Student: The target is a helicase from Gallibacterium, with this sequence: MFWSDEEDVISHQYAYFSIKGVQYIIDFSSDPDLIANFTELDSRICEIVAGHHSYTVKFAVREYYEDHHNNKYLFDAPEDHNFGRKDIQQLKEFLEKFLYEHFKQYQVECYCFIAERDSLNRMYRKMCKRRHLLLADFEPIYGLGNEQNCFIIKTPLYKER

The starting antibody Fv, numbered sequentially along each chain, is: VH: QVQLVQSGAEVKKPGSSVKVSCKASGGSQRYYFIHWVRQAPGQGLEWIGRIYAQFGKTNYNQKFKGRATITADKSTSTAYMELSSLRSEDTAVYYCARPHDFFLIGLAYWGQGTLVTVSS VL: QIQLTQSPSSLSASVGDRVTITCSASSSRRSMYWYQQKPGKAPKAWIYYTKKLASGVPSRFSGSGSGTDYTLTISSLQPEDFATYYCQQTSGYTYTFGGGTKVEIK

The two are predicted to dock like this:
């Protein structure tokens, strides 16, 4: 289940989830200006997403996402806790399930995301290789971008042209 | 905290070039665009262009294409904007600015500005 | 290229007044961004994505709009709101600013 601002339903959807007391937000945007930032990183991204219903995806600790003047950075680990292997696995499961639920509701053809840290890049690559069963028919493309940290997921609705 | 520190004021003659620097510090993100925006005395904000700081990919306002060159040196976390063939109309405060992260459009962080005066 | 027209170009109002600033785009937009600038200072991001206030922006500020017409509203003007306000949009890679609206306190 996704929330959107009443007047922002077309371009922006989000959901909250919690792991070990830390609240996260996952954010989906169909804003073509955000998609354009991805196509600047790699012409292959442009070839894949052009003409397709596409969303960008990011997640963050909710507190950092909602406070642009805070000394904490987007995607930084939360203060006062350490995530172990089980917590990371739970995070992967939340991200995969929310992606699938968003796809069902919004009929998306492509998802685009970028790993802004090496640890996120490793996590996203593992998710692409060992996907949840819900994503069995999705086609991940990784190794995109000039630092090989951009990812596209083609959904079952994606049609080659 | 992200900080953008620019080079000092410059006085230039018509026909010459100016190169303004913008050093970024703080923050953990490596993947963002640095923008250049100018403001002539008593006038509004005018976007010049941007650079993807990691790899030097640029986009320019068409008005400045051919005169503006935006570059970056990732080893020093410094972006540069060079404007050639200066005219008196180029007298302005030049700002560098950047979004908070790759997924935001709004320019959250601004340098202090660099006054460039073009006079004969 | 998209052009943004702000109106009024300047205004004077009393403390406590409701102030509305408009930004009209030459073609339909999906969102609008707003900046506050005080004399001698760099601009500050003020409103993101049409309606989302930047951190630390007082709740008396609000943004709205869609299509070609966008507004910034100050519900009860305060002395510290004296500034120039700029709207800004992006289309693909290109950023465009409006001409600004200078708000003066009577």
């Amino acid at each position: 289940m996704f929330w959107s601002d009443e007047e922002d339903v077309i371009s922006h959807q989000y959901a909250y989830f919690s792991i070990k007391g830390v609240q996260y937000i996952i954010d989906f945007s169909s804003d073509p200006d955000l998609i354009a930032n991805f196509t600047e990183l790699d012409s292959r991204i442009c070839e894949i997403v052009a003409g397709h219903h596409s969303y960008t995806v990011k997640f963050a600790v909710r507190e950092y996402y909602e406070d642009h003047h805070n000394n904490k950075y987007l995607f930084d680990a939360p203060e006062d806790h350490n995530f172990g292997r089980k917590d990371i696995q739970q995070l992967k499961e939340f991200l995969e399930k929310f992606l699938y639920e968003h796809f069902k509701q919004y009929q998306v053809e492509c998802y685009c995301f970028i790993a802004e840290r090496d640890s996120l890049n490793r996590m996203y690559r593992k998710m692409c290789k060992r996907r949840h069963l819900l994503l069995a028919d999705f086609e991940p493309i990784y190794g995109l971008g000039n630092e090989q940290n951009c990812f596209i997921i083609k959904t079952p609705l994606y049609k080659e042209r | 905290q992200v900080q953008l520190v620019q080079s000092g004021a410059e006085v230039k003659k018509p026909g010459s070039s100016v190169k303004v620097s913008c050093k970024a510090s703080g923050g953990s993100q490596r993947y963002y665009f640095i923008h250049w925006v100018r403001q002539a005395p008593g006038q509004g904000l005018e976007w010049i262009g941007r650079i993807y700081a990691q790899f030097g990919k640029t986009n320019y306002n068409q008005k400045f294409k051919g005169r503006a060159t935006i570059t970056a040196d990732k080893s020093t976390s410094t972006a540069y904007m060079e404007l050639s063939s200066l005219r008196s109309e180029d007298t302005a405060v030049y700002y560098c600015a950047r979004p908070h992260d790759f997924f935001l459009i709004g320019l959250a962080y601004w340098g202090q500005g660099t006054l460039v005066t073009v006079s004969s | 290229q998209i052009q943004l027209t702000q109106s009024p170009s300047s205004l004077s109002a009393s403390v406590g007044d409701r102030v509305t600033i408009t930004c009209s785009a030459s073609s339909s937009r999906r969102s609008m961004y707003w900046y506050q600038q005080k004399p001698g200072k760099a601009p500050k991001a003020w409103i993101y994505y049409t309606k989302k206030l930047a951190s630390g922006v007082p709740s008396r500020f609000s943004g709205s709009g869609s299509g070609t017409d966008y507004t910034l509203t100050i519900s009860s003007l305060q002395p510290e709101d004296f500034a120039t306000y700029y709207c800004q949009q992006t289309s693909g890679y290109t950023y465009t600013f409006g001409g600004g609206t200078k708000v003066e306190i009577k």

Tutor: All the structures and outcomes here are computed predictions, not experimental measurements.

Student: If heavy-chain F55->Y and F103->T go in as the first step, is the complex more or less stable?

Tutor: Less stable, by prediction, so the starting design stays. The mutations lie in CDR-H2 and CDR-H3, respectively. Neither design can be placed reliably on the target, so contacts cannot explain the drop.

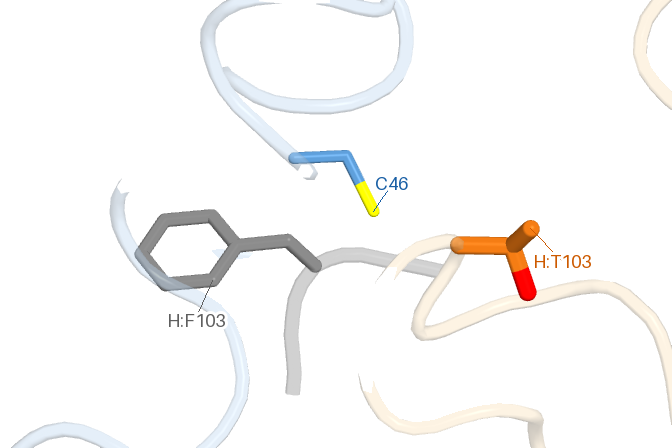
Heavy-chain F103->T near target C46, with the old binder laid onto the new pose, the old side chain gray, the new one orange and the target blue. Only one of the repeated predictions is pictured each time, with dashes for its possible hydrogen bonds; the text goes by what most predictions agree on, which may be fewer bonds.

Student: Does heavy-chain F102->M with light-chain K52->G hurt or help binding?

Tutor: It hurts predicted binding, and neither is kept. CDR-H3 loses an aromatic ring and CDR-L2 a positive charge, but the binding geometry remains too uncertain to say which matters.

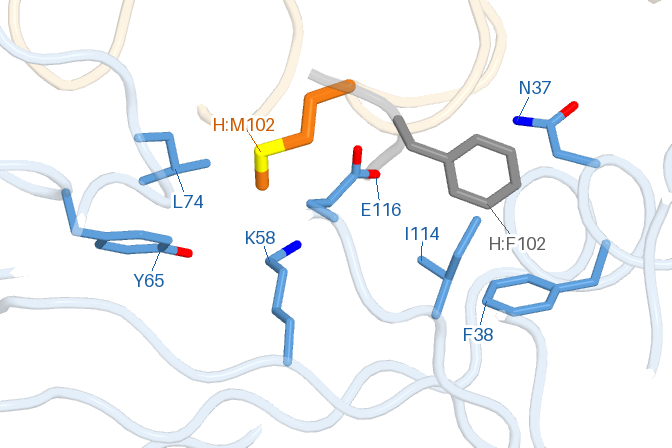
Heavy-chain F102->M among target residues including N37, F38 and I114.

Student: How does predicted affinity change with heavy-chain F55->Y alone?

Tutor: Predicted affinity rises sharply, making this the best design so far. The complex now has a well-defined arrangement, in which the tyrosine rests against target L41, G145, N146 and E147 and hydrogen bonds to target N149. Only a hydroxyl has been added, so that bond plausibly helps settle CDR-H2. This also points to heavy-chain F103->T as the liability in the first step.

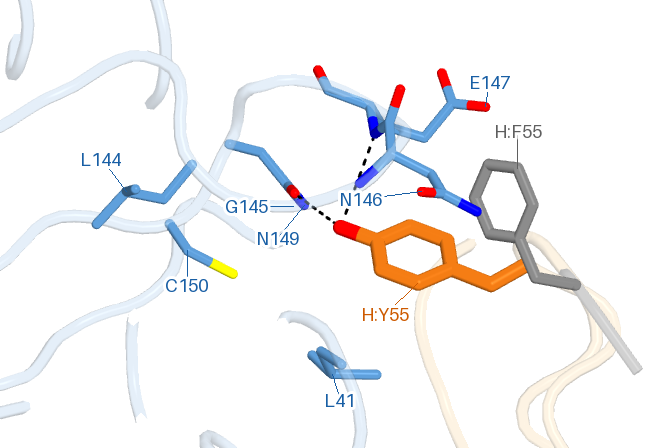
Heavy-chain F55->Y beside target L41 and the stretch around N146, E147 and N149.

Student: On that background, do heavy-chain D101->Y and F103->T improve recognition of the target?

Tutor: No, predicted recognition worsens greatly, and both are dropped. Beforehand, heavy-chain D101 touches target L74, while heavy-chain F103 nestles among target F38, T56, K58, F75 and I114. Afterwards there is no dependable placement. Threonine probably cannot fill the ring's space, though trading a small acid for a bulky tyrosine may also contribute.

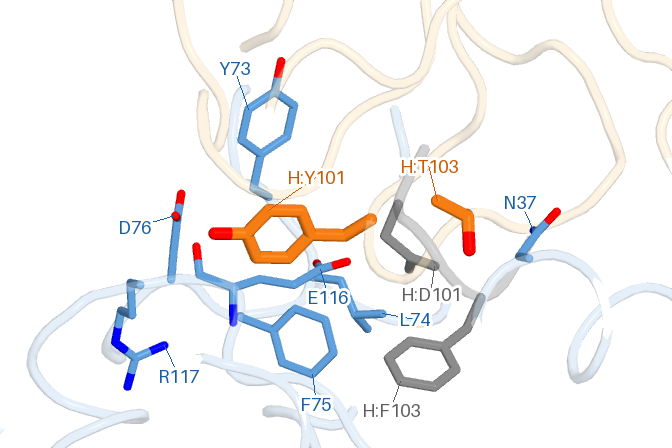
Heavy-chain D101->Y and F103->T laid onto the earlier design's pose, near target Y73, L74, F75 and E116.

Student: Suppose I'm considering ordering the variant with heavy-chain F102->Y and F103->W. Does it bind better or worse than the best design so far?

Tutor: Far worse, by prediction. Heavy-chain F102 lies against target N37, F38, L41 and I114, with a backbone hydrogen bond to target E116, and heavy-chain F103 occupies the adjoining patch. The variant has no clear binding mode. Both replacements are aromatic, which suggests that size or polarity matters at one or both positions.

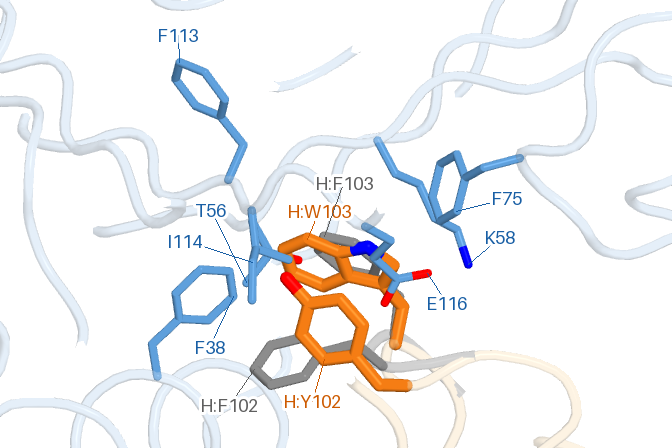
Heavy-chain F102->Y and F103->W laid onto the earlier design's pose, with target F38, T56, K58 and I114.

Student: Is heavy-chain R30->K with F103->K affinity-enhancing, affinity-reducing or affinity-neutral?

Tutor: Strongly affinity-reducing in the model, so neither is kept. Heavy-chain R30, in CDR-H1, forms a salt bridge with target D118, whereas the variant cannot be positioned with confidence. Lysine preserves that charge with a shorter reach. Replacing heavy-chain F103, however, would put a positive charge in a largely nonpolar site beside target K58. That seems the likelier problem, although the pair does not isolate it.

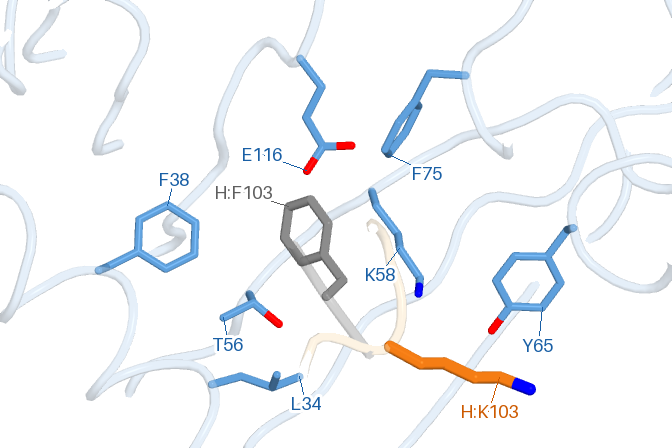
Heavy-chain F103->K laid onto the earlier design's pose, near target F38, T56 and K58.

Student: With light-chain A54->Y and S91->Q, would the complex be more or less stable?

Tutor: More stable, as modelled, and both join the best design so far. In CDR-L2, the alanine has no lasting contact, while the tyrosine grazes target H69. In CDR-L3, glutamine only brushes target D33, as serine does. Elsewhere, light-chain K52 gains packing against target D5, and heavy-chain F102 loses its backbone hydrogen bond to target E116. These mixed shifts do not clearly explain the gain.

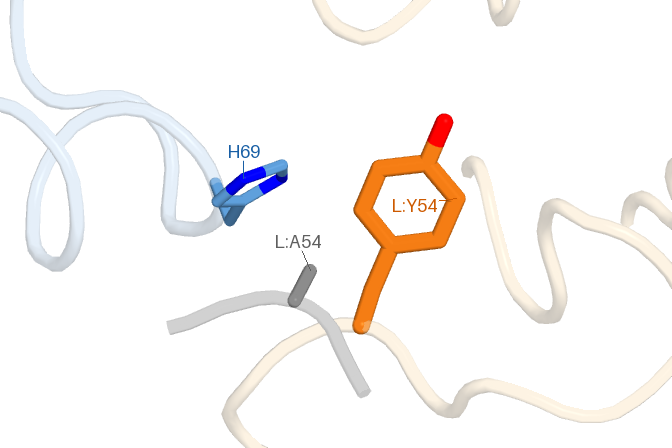
Light-chain A54->Y next to target H69.

Student: Does heavy-chain F102->Y by itself hurt or help?

Tutor: It hurts predicted binding badly, so phenylalanine stays. Its ring sits against target N37, F38, L41 and I114, and with tyrosine the complex loses its well-defined arrangement. This mostly hydrophobic patch probably lacks room or a partner for a hydroxyl. The same chemical change is favored at heavy-chain position 55, where a polar partner is available.

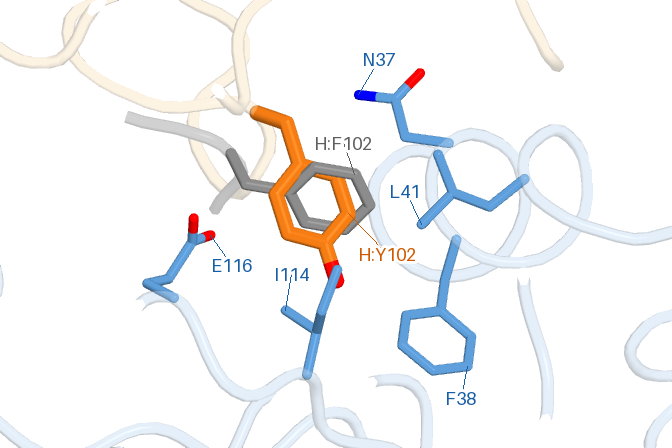
Heavy-chain F102->Y with target N37, F38, L41, I114 and E116.

Student: What happens to predicted affinity with heavy-chain Y31->F and A108->P?

Tutor: Predicted affinity falls, and the pair is set aside. The CDR-H1 tyrosine leans on target E116, but phenylalanine holds no steady contact. At the CDR-H3 position, neither alanine nor proline engages the target. Heavy-chain S28 gains contact with target Y73, while heavy-chain D101 loses its salt bridge to target K58. Either the missing hydroxyl or a loop reshaped by proline could be responsible.

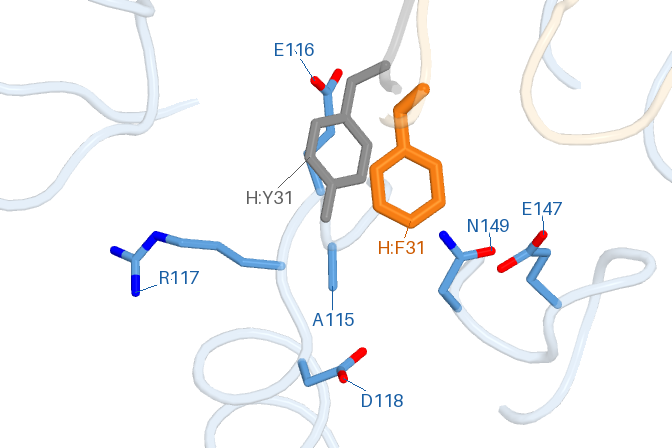
Heavy-chain Y31->F near target E116, E147 and N149.

Student: Does heavy-chain F103->T alone confer better recognition?

Tutor: No, predicted recognition is far poorer, and the mutation is rejected. Phenylalanine spans target F38, T56, K58 and I114, while the threonine variant has no reliable fit. A short, polar side chain presumably cannot cover this surface between the target's helix and strands.

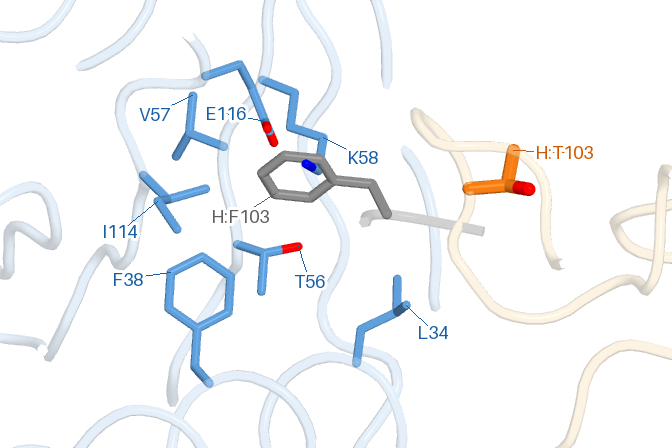
Heavy-chain F103->T among target residues including F38, T56, K58 and I114.

Student: If I order light-chain S31->D with Y48->G, should I expect better or worse binding than the best design so far?

Tutor: Worse; predicted binding drops. The CDR-L1 serine skims target I10, and aspartate only skims target V9 and I10. The framework position makes no steady contact as tyrosine or glycine. The salt bridge to target D5 passes from light-chain K52, which also loses its packing there, to light-chain K51. Heavy-chain Y55 gains a hydrogen bond to the backbone of target N146. The contacts give no clear cause, but the acidic target segment might repel aspartate, or glycine might weaken support for the loops.

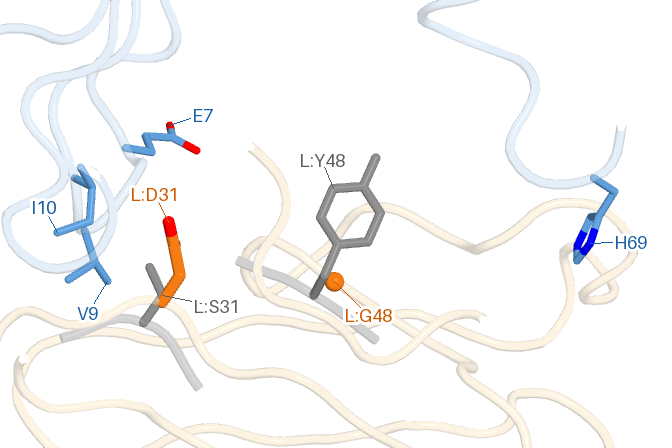
Light-chain S31->D and Y48->G with target E7, V9, I10 and H69.

Student: How would you categorise heavy-chain S28->G with D101->S?

Tutor: Affinity-reducing, by prediction, so neither carries forward. Glycine gives up a faint CDR-H1 contact with target Y73. The CDR-H3 aspartate forms a salt bridge with target K58 and touches target L74, whereas serine just rests on target F75. Heavy-chain Q54 also loses packing against target E147. Losing the charge pair is a plausible cause, though the mutations are not separated.

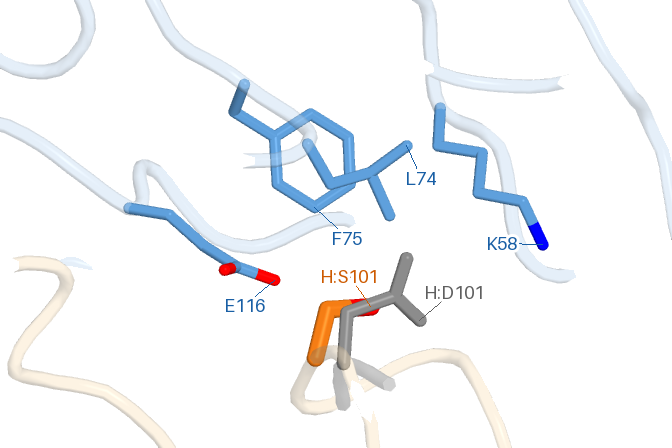
Heavy-chain D101->S with target K58, L74, F75 and E116.

Student: Would heavy-chain Q54->G and L104->T make the complex more or less stable?

Tutor: More stable in the prediction, and both enter the best design so far. In CDR-H2, glycine surrenders glutamine's packing and hydrogen bond with target E147, keeping only a light touch. In CDR-H3, leucine hardly reaches target L34, while threonine hydrogen bonds to target K58. Heavy-chain V2 now meets target N71, and heavy-chain Q29 contacts target Y73 and hydrogen bonds to target E116. Packing is lost between heavy-chain D101 and target L74, and between light-chain K52 and target D5. A small polar residue may suit the target's lysine, and glycine may let its loop relax, but neither earns sole credit.

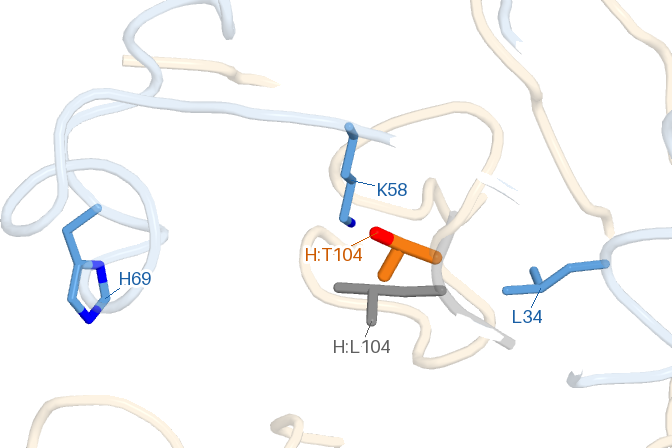
Heavy-chain L104->T with target L34, K58 and H69.

Student: Does heavy-chain Y32->H help or hurt?

Tutor: Neither; predicted binding is about the same, so tyrosine stays. Both rings make only glancing contact with target E116, suggesting that this CDR-H1 side chain contributes little directly. Heavy-chain H100 and D101 pick up contacts with target L74, while heavy-chain V2 leaves target N71.

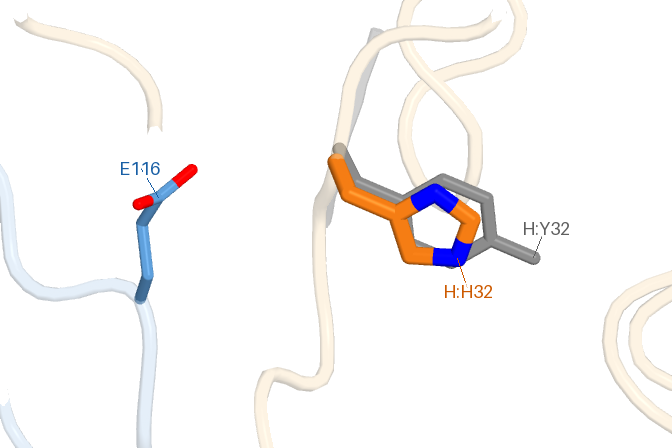
Heavy-chain Y32->H beside target E116.

Student: Describe the change in predicted affinity from heavy-chain Y55->F with F103->L.

Tutor: Predicted affinity holds roughly steady, and the best design so far stands. At heavy-chain position 55, phenylalanine keeps only the contact with target N146, losing the wider packing and the hydrogen bonds to target N149 and the E147 backbone. The leucine retains target F38, T56 and K58 and adds a backbone hydrogen bond to that lysine, but loses target L34, C112, F113 and I114. Heavy-chain H100 and D101 gain packing around target L74, while heavy-chain V2, Y31 and Y52 lose some.

Leucine may preserve enough hydrophobic bulk where threonine does not. The contacts do not explain why losing the hydroxyl is tolerated, so its earlier benefit may depend on the surrounding sequence.

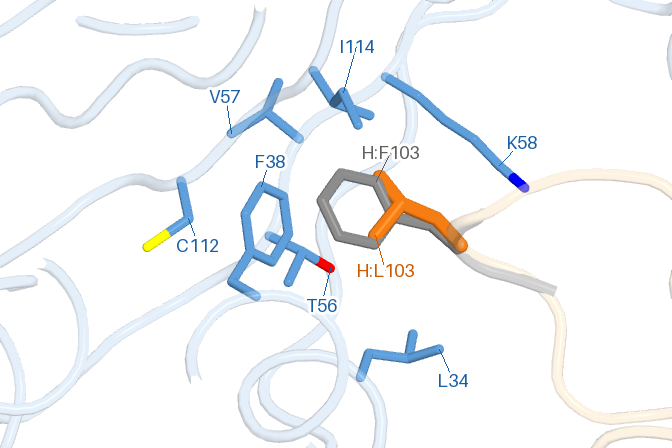
Heavy-chain F103->L among target residues including F38, T56, K58 and I114.

Student: Which design ranks highest overall?

Tutor: The one with heavy-chain Q54->G, F55->Y and L104->T plus light-chain A54->Y and S91->Q. It has a confidently modelled interface and is predicted to bind far better than the start. Its sequence is: VH: QVQLVQSGAEVKKPGSSVKVSCKASGGSQRYYFIHWVRQAPGQGLEWIGRIYAGYGKTNYNQKFKGRATITADKSTSTAYMELSSLRSEDTAVYYCARPHDFFTIGLAYWGQGTLVTVSS VL: QIQLTQSPSSLSASVGDRVTITCSASSSRRSMYWYQQKPGKAPKAWIYYTKKLYSGVPSRFSGSGSGTDYTLTISSLQPEDFATYYCQQTQGYTYTFGGGTKVEIK

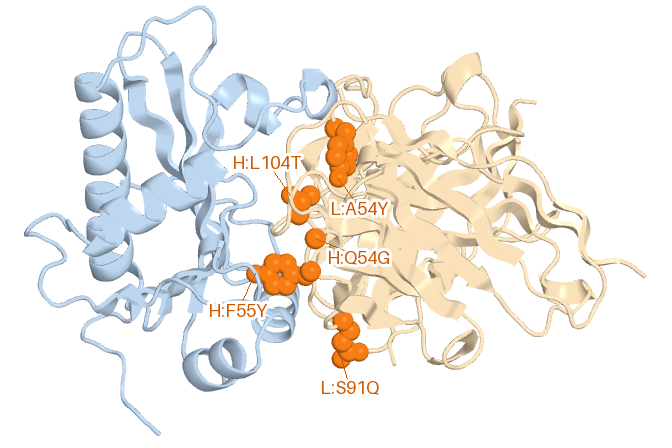
The whole final complex, with the target pale blue, the binder pale orange and side chains that differ from the start as orange spheres.

Student: What does this target want from a binder?

Tutor: The predictions favor a hydrophobic CDR-H3 tip, with heavy-chain F102 and F103 covering the patch around target F38 and I114. Beside it, they favor an acid at heavy-chain 101 and a small polar residue at 104, both engaging target K58, although that evidence comes from paired mutations. Tyrosine is favored at heavy-chain 55, facing target N149, but phenylalanine there with leucine at heavy-chain 103 does about as well in the final background.

Around this core, the modelled interface meets target acids with positive side chains: heavy-chain R30 with D118, heavy-chain K74 with E147, light-chain R30 with D33, and light-chain K51 and K52 with D5.

The clearest things to avoid are tyrosine at heavy-chain 102 and threonine at 103, each very costly to predicted binding on its own. Methionine at heavy-chain 102, tryptophan or lysine at 103, and loss of the acid at 101 also look unfavorable, though each appears only alongside another mutation.